# Shaping a minibinder against a PTS sugar transporter subunit IIB

A glycine lies between a tyrosine and a leucine in one of the target's helices, and with no side chain in the way, its backbone is open to both packing and hydrogen bonding. It belongs to the site on PTS sugar transporter subunit IIB, from Bacillota, that this 76-residue minibinder meets with its second and third helices.

Target sequence: MKIVLICYAGMSTSLLVNKMKKVAEERNLVLDIDAYAASEIHDVLDSVDVVLLGPQARYALNEVKKITDPKGIPAAVIDSVVYGLMNAKAVLDMALELIQNK

Starting binder: SREEVIRLAREFYDLVLGDPDLTPEDFREYEDMLEMFTVVARPLENGEVDFTDEEIDAQIEMARHAIRDFRRRFLQ

Co-folded model of the target and the binder:
């Protein structure tokens, strides 16, 4: 099960990813969680189950959906409050919900 | 520092809301980021949240990126 985040590369993205991995470990879930820039999405969508965009990447949602929709991959923007507070549990729950409801 | 996060959040707020030439559509693009920085800055200012040094640095990075992006698109 693979979750991709579309954000700006940097400390904020790495920290959120690491927090999400810790929550997954605590739940005994085997998940791949990685972050990429929007320009990189063409190269990384093999075996991806969900794409989440940070609020700063909202402008890229339509372009991302042009790639994800034909592949049947759900794509959504993370709530600004959740992202700003780095609420990794809520981000992971959002991802799992989208995967379950696709 | 916490003070720098608060200063940068205020700087971004002033840039977006002080620009008379923004269309409503442009404002909506940045509205989420304004909300994001507000929900972080207020608890930090009031002492209601205790971020680690790494979390503070991440907030600074995000705020500086947002300011730089806004200036590139709308002021130059």
């Amino acid at each position: 099960m693979k979750i991709v985040l579309i954000c700006y590369a940097g400390m904020s993205t790495s920290l959120l990813v690491n927090k999400m991995k810790k929550v997954a470990e605590e739940r005994n879930l085997v998940l791949d969680i990685d972050a990429y820039a929007a320009s990189e999405i063409h190269d990384v969508l093999d075996s991806v189950d969900v794409v989440l965009l940070g609020p700063q990447a909202r402008y890229a949602l339509n372009e991302v959906k042009k790639i994800t929709d034909p592949k049947g991959i759900p794509a959504a923007v993370i709530d600004s409050v959740v992202y700003g507070l780095m609420n990794a549990k809520a981000v992971l729950d959002m991802a799992l919900e989208l995967i379950q409801n696709k | 520092s916490r003070e720098e996060v608060i200063r940068l959040a205020r700087e971004f707020y002033d840039l977006v809301l002080g620009d008379p030439d923004l269309t409503p559509e442009d404002f909506r693009e940045y509205e989420d980021m304004l909300e994001m920085f507000t929900v972080v800055a207020r608890p930090l200012e009031n002492g209601e949240v205790d971020f680690t040094d790494e979390e503070i640095d991440a907030q600074i990075e995000m705020a500086r990126h947002a300011i730089r992006d806004f200036r590139r698109r709308f002021l130059q």

Every structure here is a prediction, and every effect on binding is judged by computation from that predicted interface rather than measured.

The glycine is target Gly84. At the start, binder Met36 and Val40 rest against it, and binder Gln59 hydrogen bonds to its backbone. Binder Glu61 bonds to the backbone of target Met11 and Ser12, while binder Asp32 and Glu55 form salt bridges with target Arg58 and Lys19, respectively.

All edits are to the binder. Each step is compared with the parent sequence, meaning the best design up to that point.

## Helix 2 and the neighbouring loops

Step 1 changes proline 43 to methionine in helix 2, and the result is a far better predicted binder. The proline has no lasting contact with the target, whereas the methionine lies against target Leu85. Binder Ala58 also picks up target Met11, although binder Glu61 loses its bond to the backbone of target Ser12. A flexible, nonpolar side chain suits a leucine surface, and removing proline may also steady the helix. Met43 joins the parent sequence.

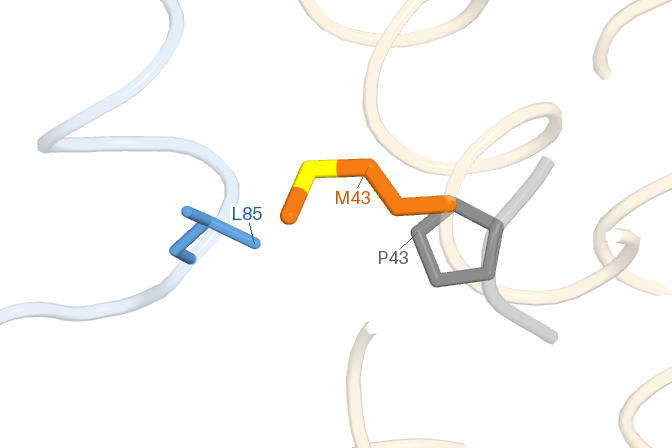
Proline 43 to methionine beside target Leu85, with the old side chain in gray, the new one in orange and the target in blue. Here and below, any dashes link polar atoms that lie close in one sampled model; only those that persist from model to model count as bonds in the text.

In step 2, leucine 22 to isoleucine leaves predicted binding about the same. Neither isomer keeps up any contact with the target from this loop position, so the interface probably has little to respond to. Leu22 stays.

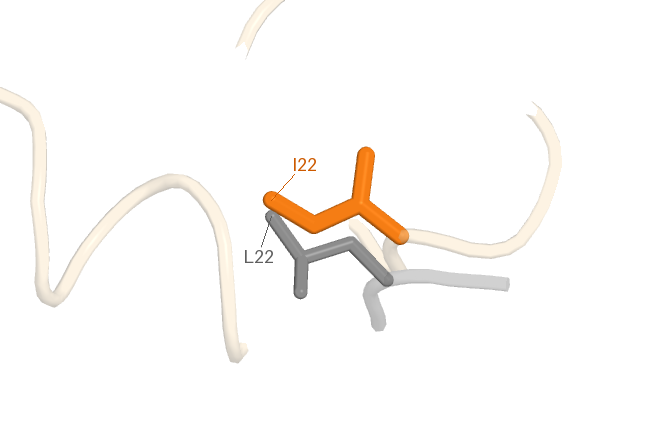
Leucine 22 to isoleucine, with no target residue near enough to show.

Step 3 combines methionine 33 to phenylalanine and valine 39 to isoleucine in helix 2 with glutamate 61 to serine and methionine 62 to leucine in helix 3. This variant is expected to be a far weaker binder and is dropped. It cannot be placed reliably on the target, so only the old contacts are known. Binder Met33 meets target Gln56, Val39 meets target Val81, Glu61 holds target Gly10 and Met11, and Met62 lies among target Tyr8, Ser12 and Tyr83. Three of the swaps keep a hydrophobic side chain but alter its shape, and any of the four could be responsible.

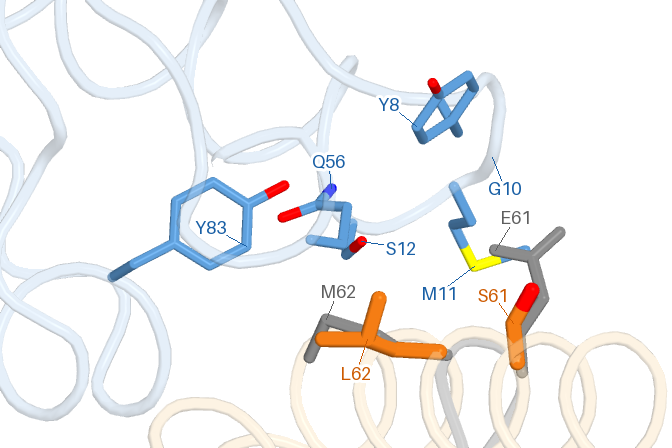
Methionine 62 to leucine and glutamate 61 to serine, near target Tyr8, Met11, Ser12 and Tyr83.

Step 4 pairs methionine 33 to histidine with valine 49 to tryptophan, giving a far poorer predicted binder. In the parent sequence, Met33 covers target Gln56, and Val49, in the loop after helix 2, only grazes target Leu85. The variant has no dependable binding geometry. The large indole may crowd the loop, or histidine may fit badly at 33, but the effects cannot be separated. Neither edit is kept.

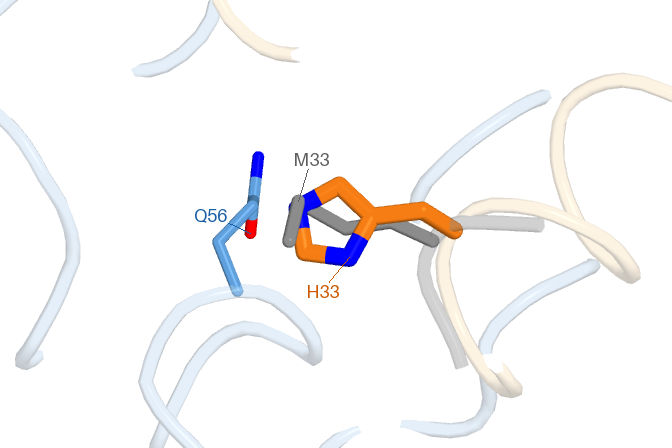
Methionine 33 to histidine next to target Gln56.

## Around target Met11 and Leu85

Step 5, aspartate 57 to alanine in helix 3, makes no real difference to predicted binding. Both side chains touch target Met11, which suggests that the carboxylate adds little against this nonpolar neighbour. The parent sequence is unchanged.

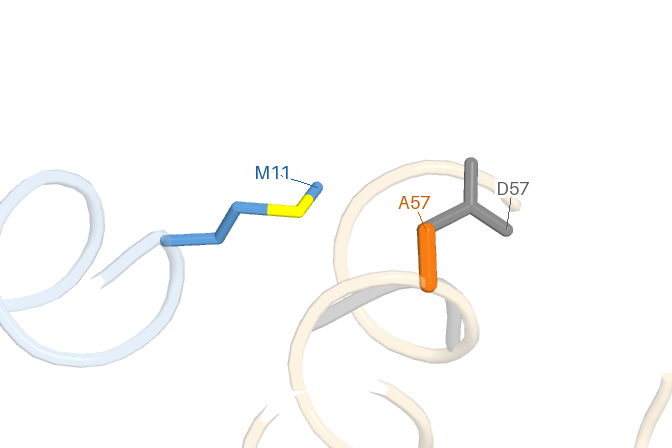
Aspartate 57 to alanine alongside target Met11.

With phenylalanine 51 to histidine, step 6 yields a poorer predicted binder. This loop residue still leans on target Leu85, as binder Val49 now does too, and the histidine adds a hydrogen bond to the backbone of target Gly84. However, binder Gln59 loses its own bond to that backbone. The likely net effect is an exchange of bonding partners that leaves a more polar ring against a leucine. Phe51 is retained.

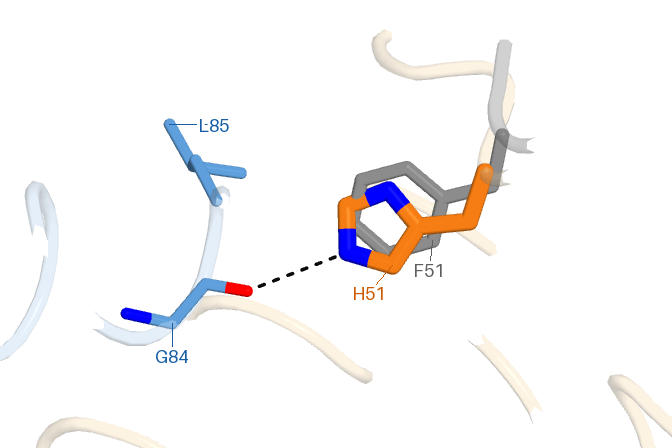
Phenylalanine 51 to histidine with target Gly84 and Leu85.

Step 7 shortens glutamate 61 to aspartate, and the design is expected to bind about as well as before. Aspartate gives up the contact with target Gly10 but still touches target Met11 and bonds to its backbone. Met11 begins a target helix, where exposed backbone NH groups generally welcome a carboxylate, and either acid seems able to serve in this setting. The parent sequence keeps Glu61.

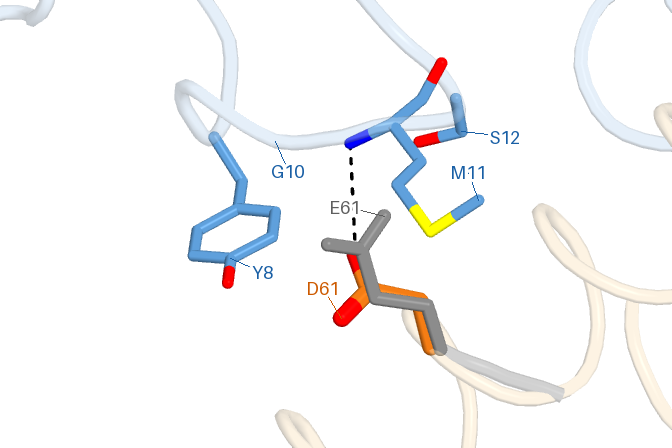
Glutamate 61 to aspartate facing target Tyr8, Gly10, Met11 and Ser12.

## The methionines facing target Tyr83

Step 8 turns methionine 36 to arginine in helix 2 and produces a far poorer predicted binder. Methionine fits against target Ser80, Tyr83 and Gly84, while the arginine variant finds no trustworthy position on the target. Arginine is also long and flexible, but it probably brings a charge into a snug patch that cannot compensate for it. The edit is discarded.

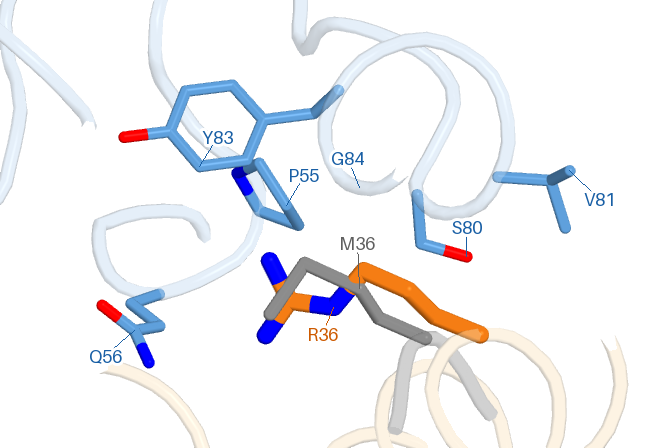
Methionine 36 to arginine among target residues including Ser80, Tyr83 and Gly84.

In step 9, methionine 36 to threonine comes with phenylalanine 51 to tyrosine, and a much weaker binder is expected. There is no reliable complex to inspect. Short, branched threonine may fail to fill the space by target Tyr83 and Gly84, and tyrosine adds a hydroxyl near target Leu85. Step 8 makes position 36 a reasonable suspect without settling the matter. Both edits are left behind.

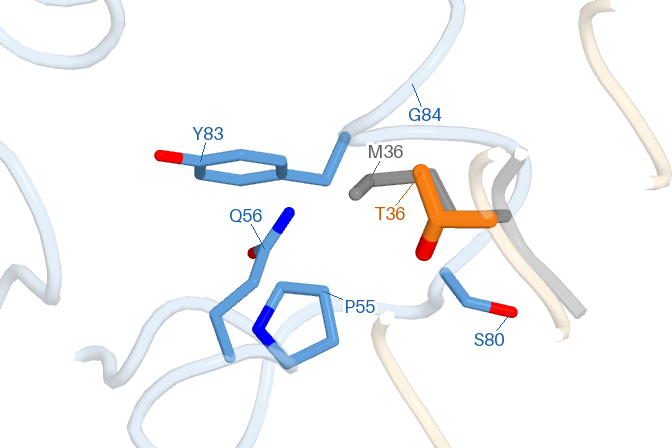
Methionine 36 to threonine near target Gln56, Ser80, Tyr83 and Gly84.

Step 10 makes the edits aspartate 32 to glutamate and methionine 62 to lysine, for a far poorer predicted binder. In the parent sequence, Asp32 on helix 2 touches target Pro55 and pairs with target Arg58, while Met62 nestles by target Tyr8, Ser12 and Tyr83. The variant's placement is too uncertain to read. Burying lysine's charge looks more disruptive than lengthening an acid, though neither edit is tested alone. The parent sequence stands.

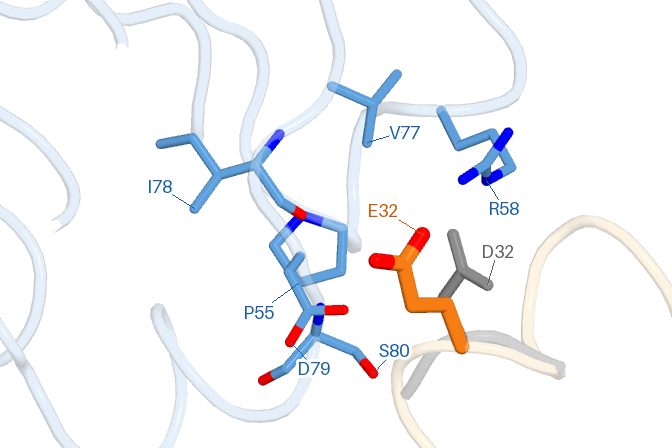
Aspartate 32 to glutamate near target Pro55, Arg58 and Ser80, with the variant laid onto the earlier design's pose.

## Target Gln56 and Arg58, and the face of helix 3

Step 11 brings together aspartate 19 to phenylalanine, methionine 33 to glutamine, aspartate 57 to alanine and glutamine 59 to asparagine. The combination is a better predicted binder, and all four edits enter the parent sequence. Loop position 19 has no settled contact before or after. Binder Gln33 still meets target Gln56, Ala57 still meets target Met11, and Asn59 preserves the bond to the backbone of target Gly84.

The contact changes lie elsewhere. Binder Glu61 regains its bond to the backbone of target Ser12 and binder Met62 reaches target Met86, while binder Glu55 and Ala58 stop packing against target Lys19 and Met11, respectively. Helix 3 may be seated a little differently. No single edit can take the credit, and Ala57 alone is neutral in step 5.

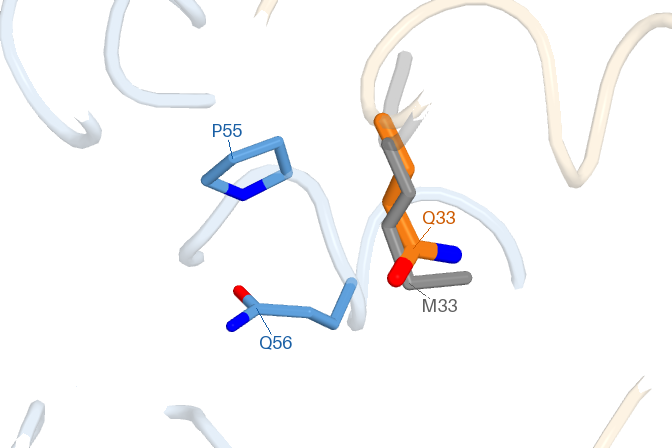
Methionine 33 to glutamine beside target Pro55 and Gln56.

Step 12 changes arginine 28 to serine, glutamate 29 to isoleucine and aspartate 32 to lysine, all in helix 2, along with glutamate 61 to serine. It is expected to give a weaker binder and is not kept. Position 28 loses a marginal contact with target Arg58, and position 29 leaves target Tyr59. Binder Lys32 stays against target Pro55 and Arg58, but a like charge replaces the salt bridge. Ser61 lets go of target Tyr8, Gly10, Met11 and Ser12. New contacts with target Ser80, from the Lys32 backbone and binder Glu35, apparently do not make up the difference.

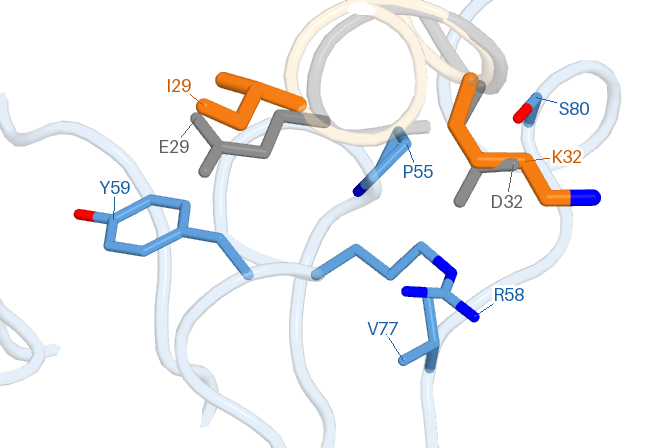
Aspartate 32 to lysine and glutamate 29 to isoleucine, with target Pro55, Arg58, Tyr59 and Ser80.

Step 13 takes glutamate 35 to tyrosine, methionine 43 to tyrosine, asparagine 59 to histidine and glutamate 61 to serine, and the outcome is a poorer predicted binder. On helix 2, Tyr35 keeps contact with target Val81 but lacks glutamate's hydrogen bond to target Ser80, and Tyr43 still covers target Leu85. His59 maintains the bond to target Gly84, and the backbone of binder Asp32 gains one to target Ser80. Ser61, however, merely brushes target Tyr8, and binder Met62 parts from target Met86. The lost backbone bonds at position 61 echo step 12 and are a plausible cause. None of these edits carries forward.

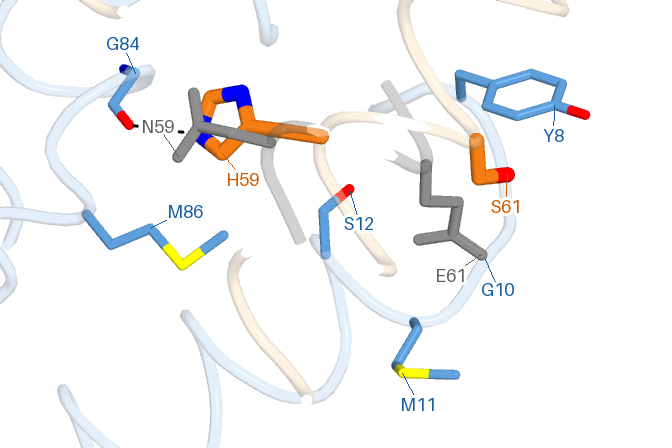
Glutamate 61 to serine and asparagine 59 to histidine, with target Tyr8, Met11, Ser12 and Gly84.

Step 14 is alanine 58 to threonine in helix 3, which is expected to make a weaker binder. Threonine keeps alanine's contact with target Ser12 and adds target Met86, yet binder Glu61 loses its bond to the Ser12 backbone. The branched side chain may wedge the surfaces apart, so that extra packing comes at a neighbour's expense. Ala58 remains.

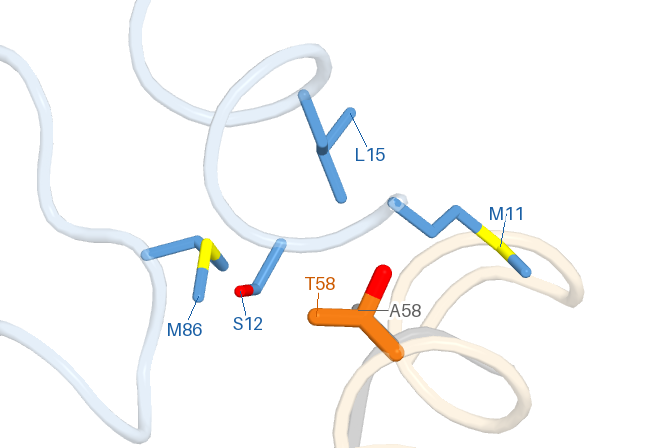
Alanine 58 to threonine amid target Met11, Ser12, Leu15 and Met86.

Step 15 introduces phenylalanine 51 to tryptophan, alanine 57 to glutamine, asparagine 59 to histidine and glutamate 61 to aspartate. This is a poorer predicted binder, so the parent sequence holds. Binder Trp51 spans target Leu85 and Met86, and binder Gln57 and Ala58 touch target Met11. But His59 and Asp61 only skim the target, without the backbone hydrogen bonds of the residues they replace, and binder Met62 comes away from target Ser12 and Met86. His59 bonds in step 13 and Asp61 in step 7, so their fit probably depends on the surrounding residues.

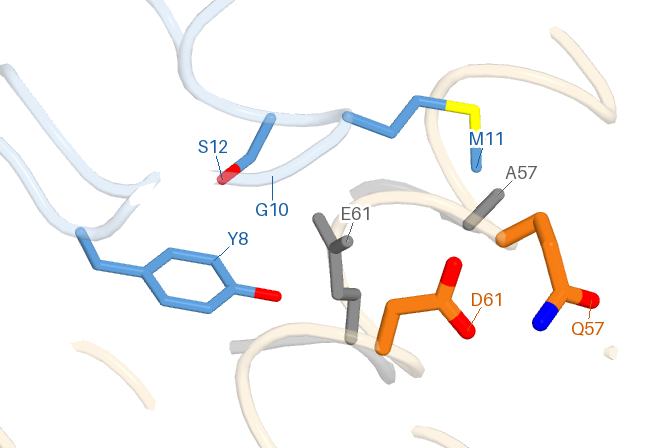
Glutamate 61 to aspartate and alanine 57 to glutamine, by target Tyr8, Gly10, Met11 and Ser12.

## Around the perimeter of the site

Step 16 joins glutamate 29 to alanine, methionine 43 to glutamine, phenylalanine 51 to valine and glutamate 61 to leucine. A far weaker binder is expected, and the set is dropped. No credible bound arrangement emerges. Judging from the old contacts, the edits shorten the side chain by target Tyr59, thin the hydrophobic cover on target Leu85, and offer the backbone of target Met11 and Ser12 a side chain unable to hydrogen bond. Any of these could contribute.

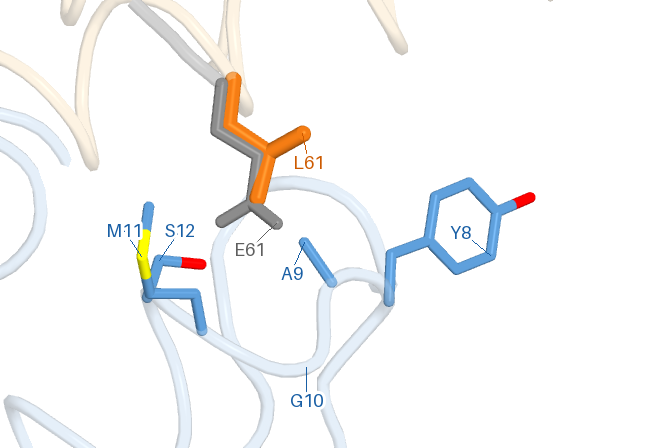
Glutamate 61 to leucine opposite the target stretch from Tyr8 to Ser12.

Step 17 couples glutamate 35 to lysine with phenylalanine 51 to leucine, and the variant is expected to be a stronger binder. Lys35 gives up the hydrogen bond to target Ser80 and lies along both Ser80 and Val81, while the backbone of binder Asp32 now bonds to Ser80. A positive charge may also suit nearby target Asp79, though no salt bridge is seen. Leu51 hardly reaches target Leu85, but binder Val40 and Val49 close in on it, perhaps using room left by the ring. Either edit could drive the gain, and both join the parent sequence.

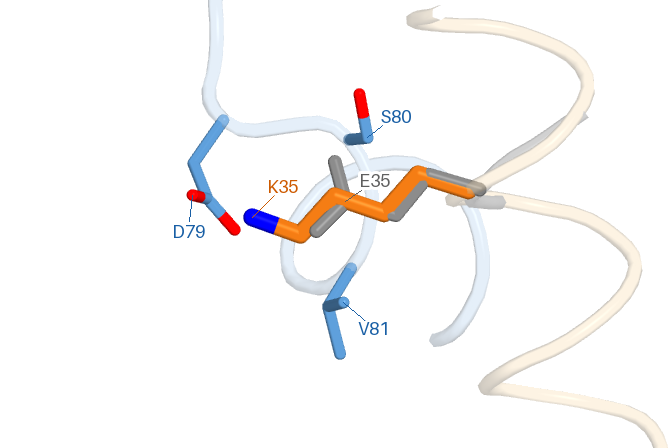
Glutamate 35 to lysine next to target Asp79, Ser80 and Val81.

Step 18 changes aspartate 32 to leucine, methionine 43 to phenylalanine, glutamate 55 to aspartate and histidine 65 to asparagine, giving a poorer predicted binder. Phe43 still meets target Leu85, and Asp55 on helix 3 keeps the salt bridge to target Lys19. Leu32 touches target Pro55 and Arg58 but cannot pair with the charge, and Asn65, further along helix 3, loses hold of target Tyr8. Binder Glu61 also stops packing against Tyr8, and hydrogen bonds from binder Gln33 and the Met62 backbone to target Gln56 disappear. The cost may be spread across these losses, and the edits are not kept.

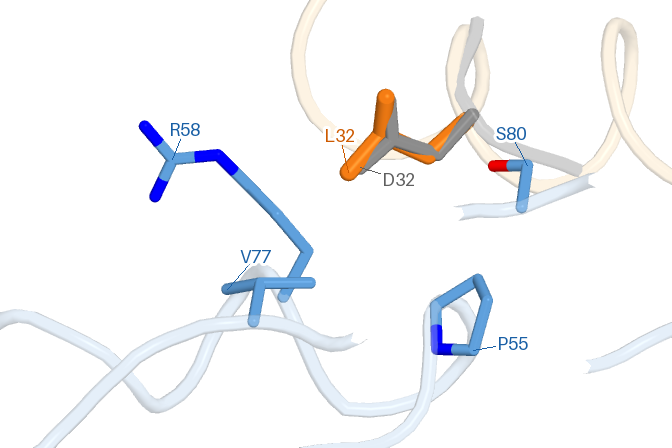
Aspartate 32 to leucine near target Pro55, Arg58, Val77 and Ser80.

## The whole interface

The best design overall comes from step 17 and is a far better predicted binder than the start. It carries Met43 from step 1, Phe19, Gln33, Ala57 and Asn59 from step 11, and Lys35 and Leu51 from step 17.

Final binder: SREEVIRLAREFYDLVLGFPDLTPEDFREYEDQLKMFTVVARMLENGEVDLTDEEIAANIEMARHAIRDFRRRFLQ

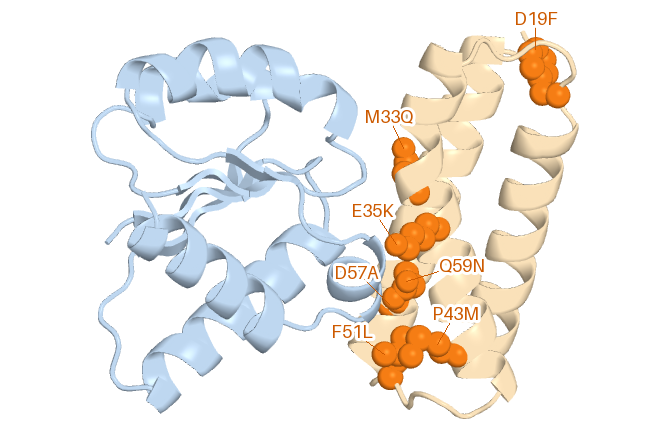
The final complex, with the target in pale blue, the binder in pale orange and side chains that differ from the start as orange spheres.

The predictions favor flexible, nonpolar side chains over the target stretch from Tyr83 to Met86. Binder Met36 and Met62 fill the space around target Tyr83, while binder Met43, Val40 and Val49 gather around target Leu85. Methionine in place of proline at 43 is the clearest single gain.

Around this core, they favor well-placed polar groups: an acid at binder position 61 for the backbone of target Met11 and Ser12, an amide at 59 for target Gly84, and acids at 32 and 55 for target Arg58 and Lys19. Alanine suits position 58. Binder Gln33, Lys35, Leu51 and His65 also fit, though their support, like that for positions 32, 55, 59 and 62, comes from combined edits.

The predictions argue against arginine at 36, histidine at 51 and threonine at 58. Less directly, they discourage replacing Met62 or removing the acid at 32 or 61. Above all, they give no reason to prize a new contact if it costs an existing hydrogen bond to the target's backbone.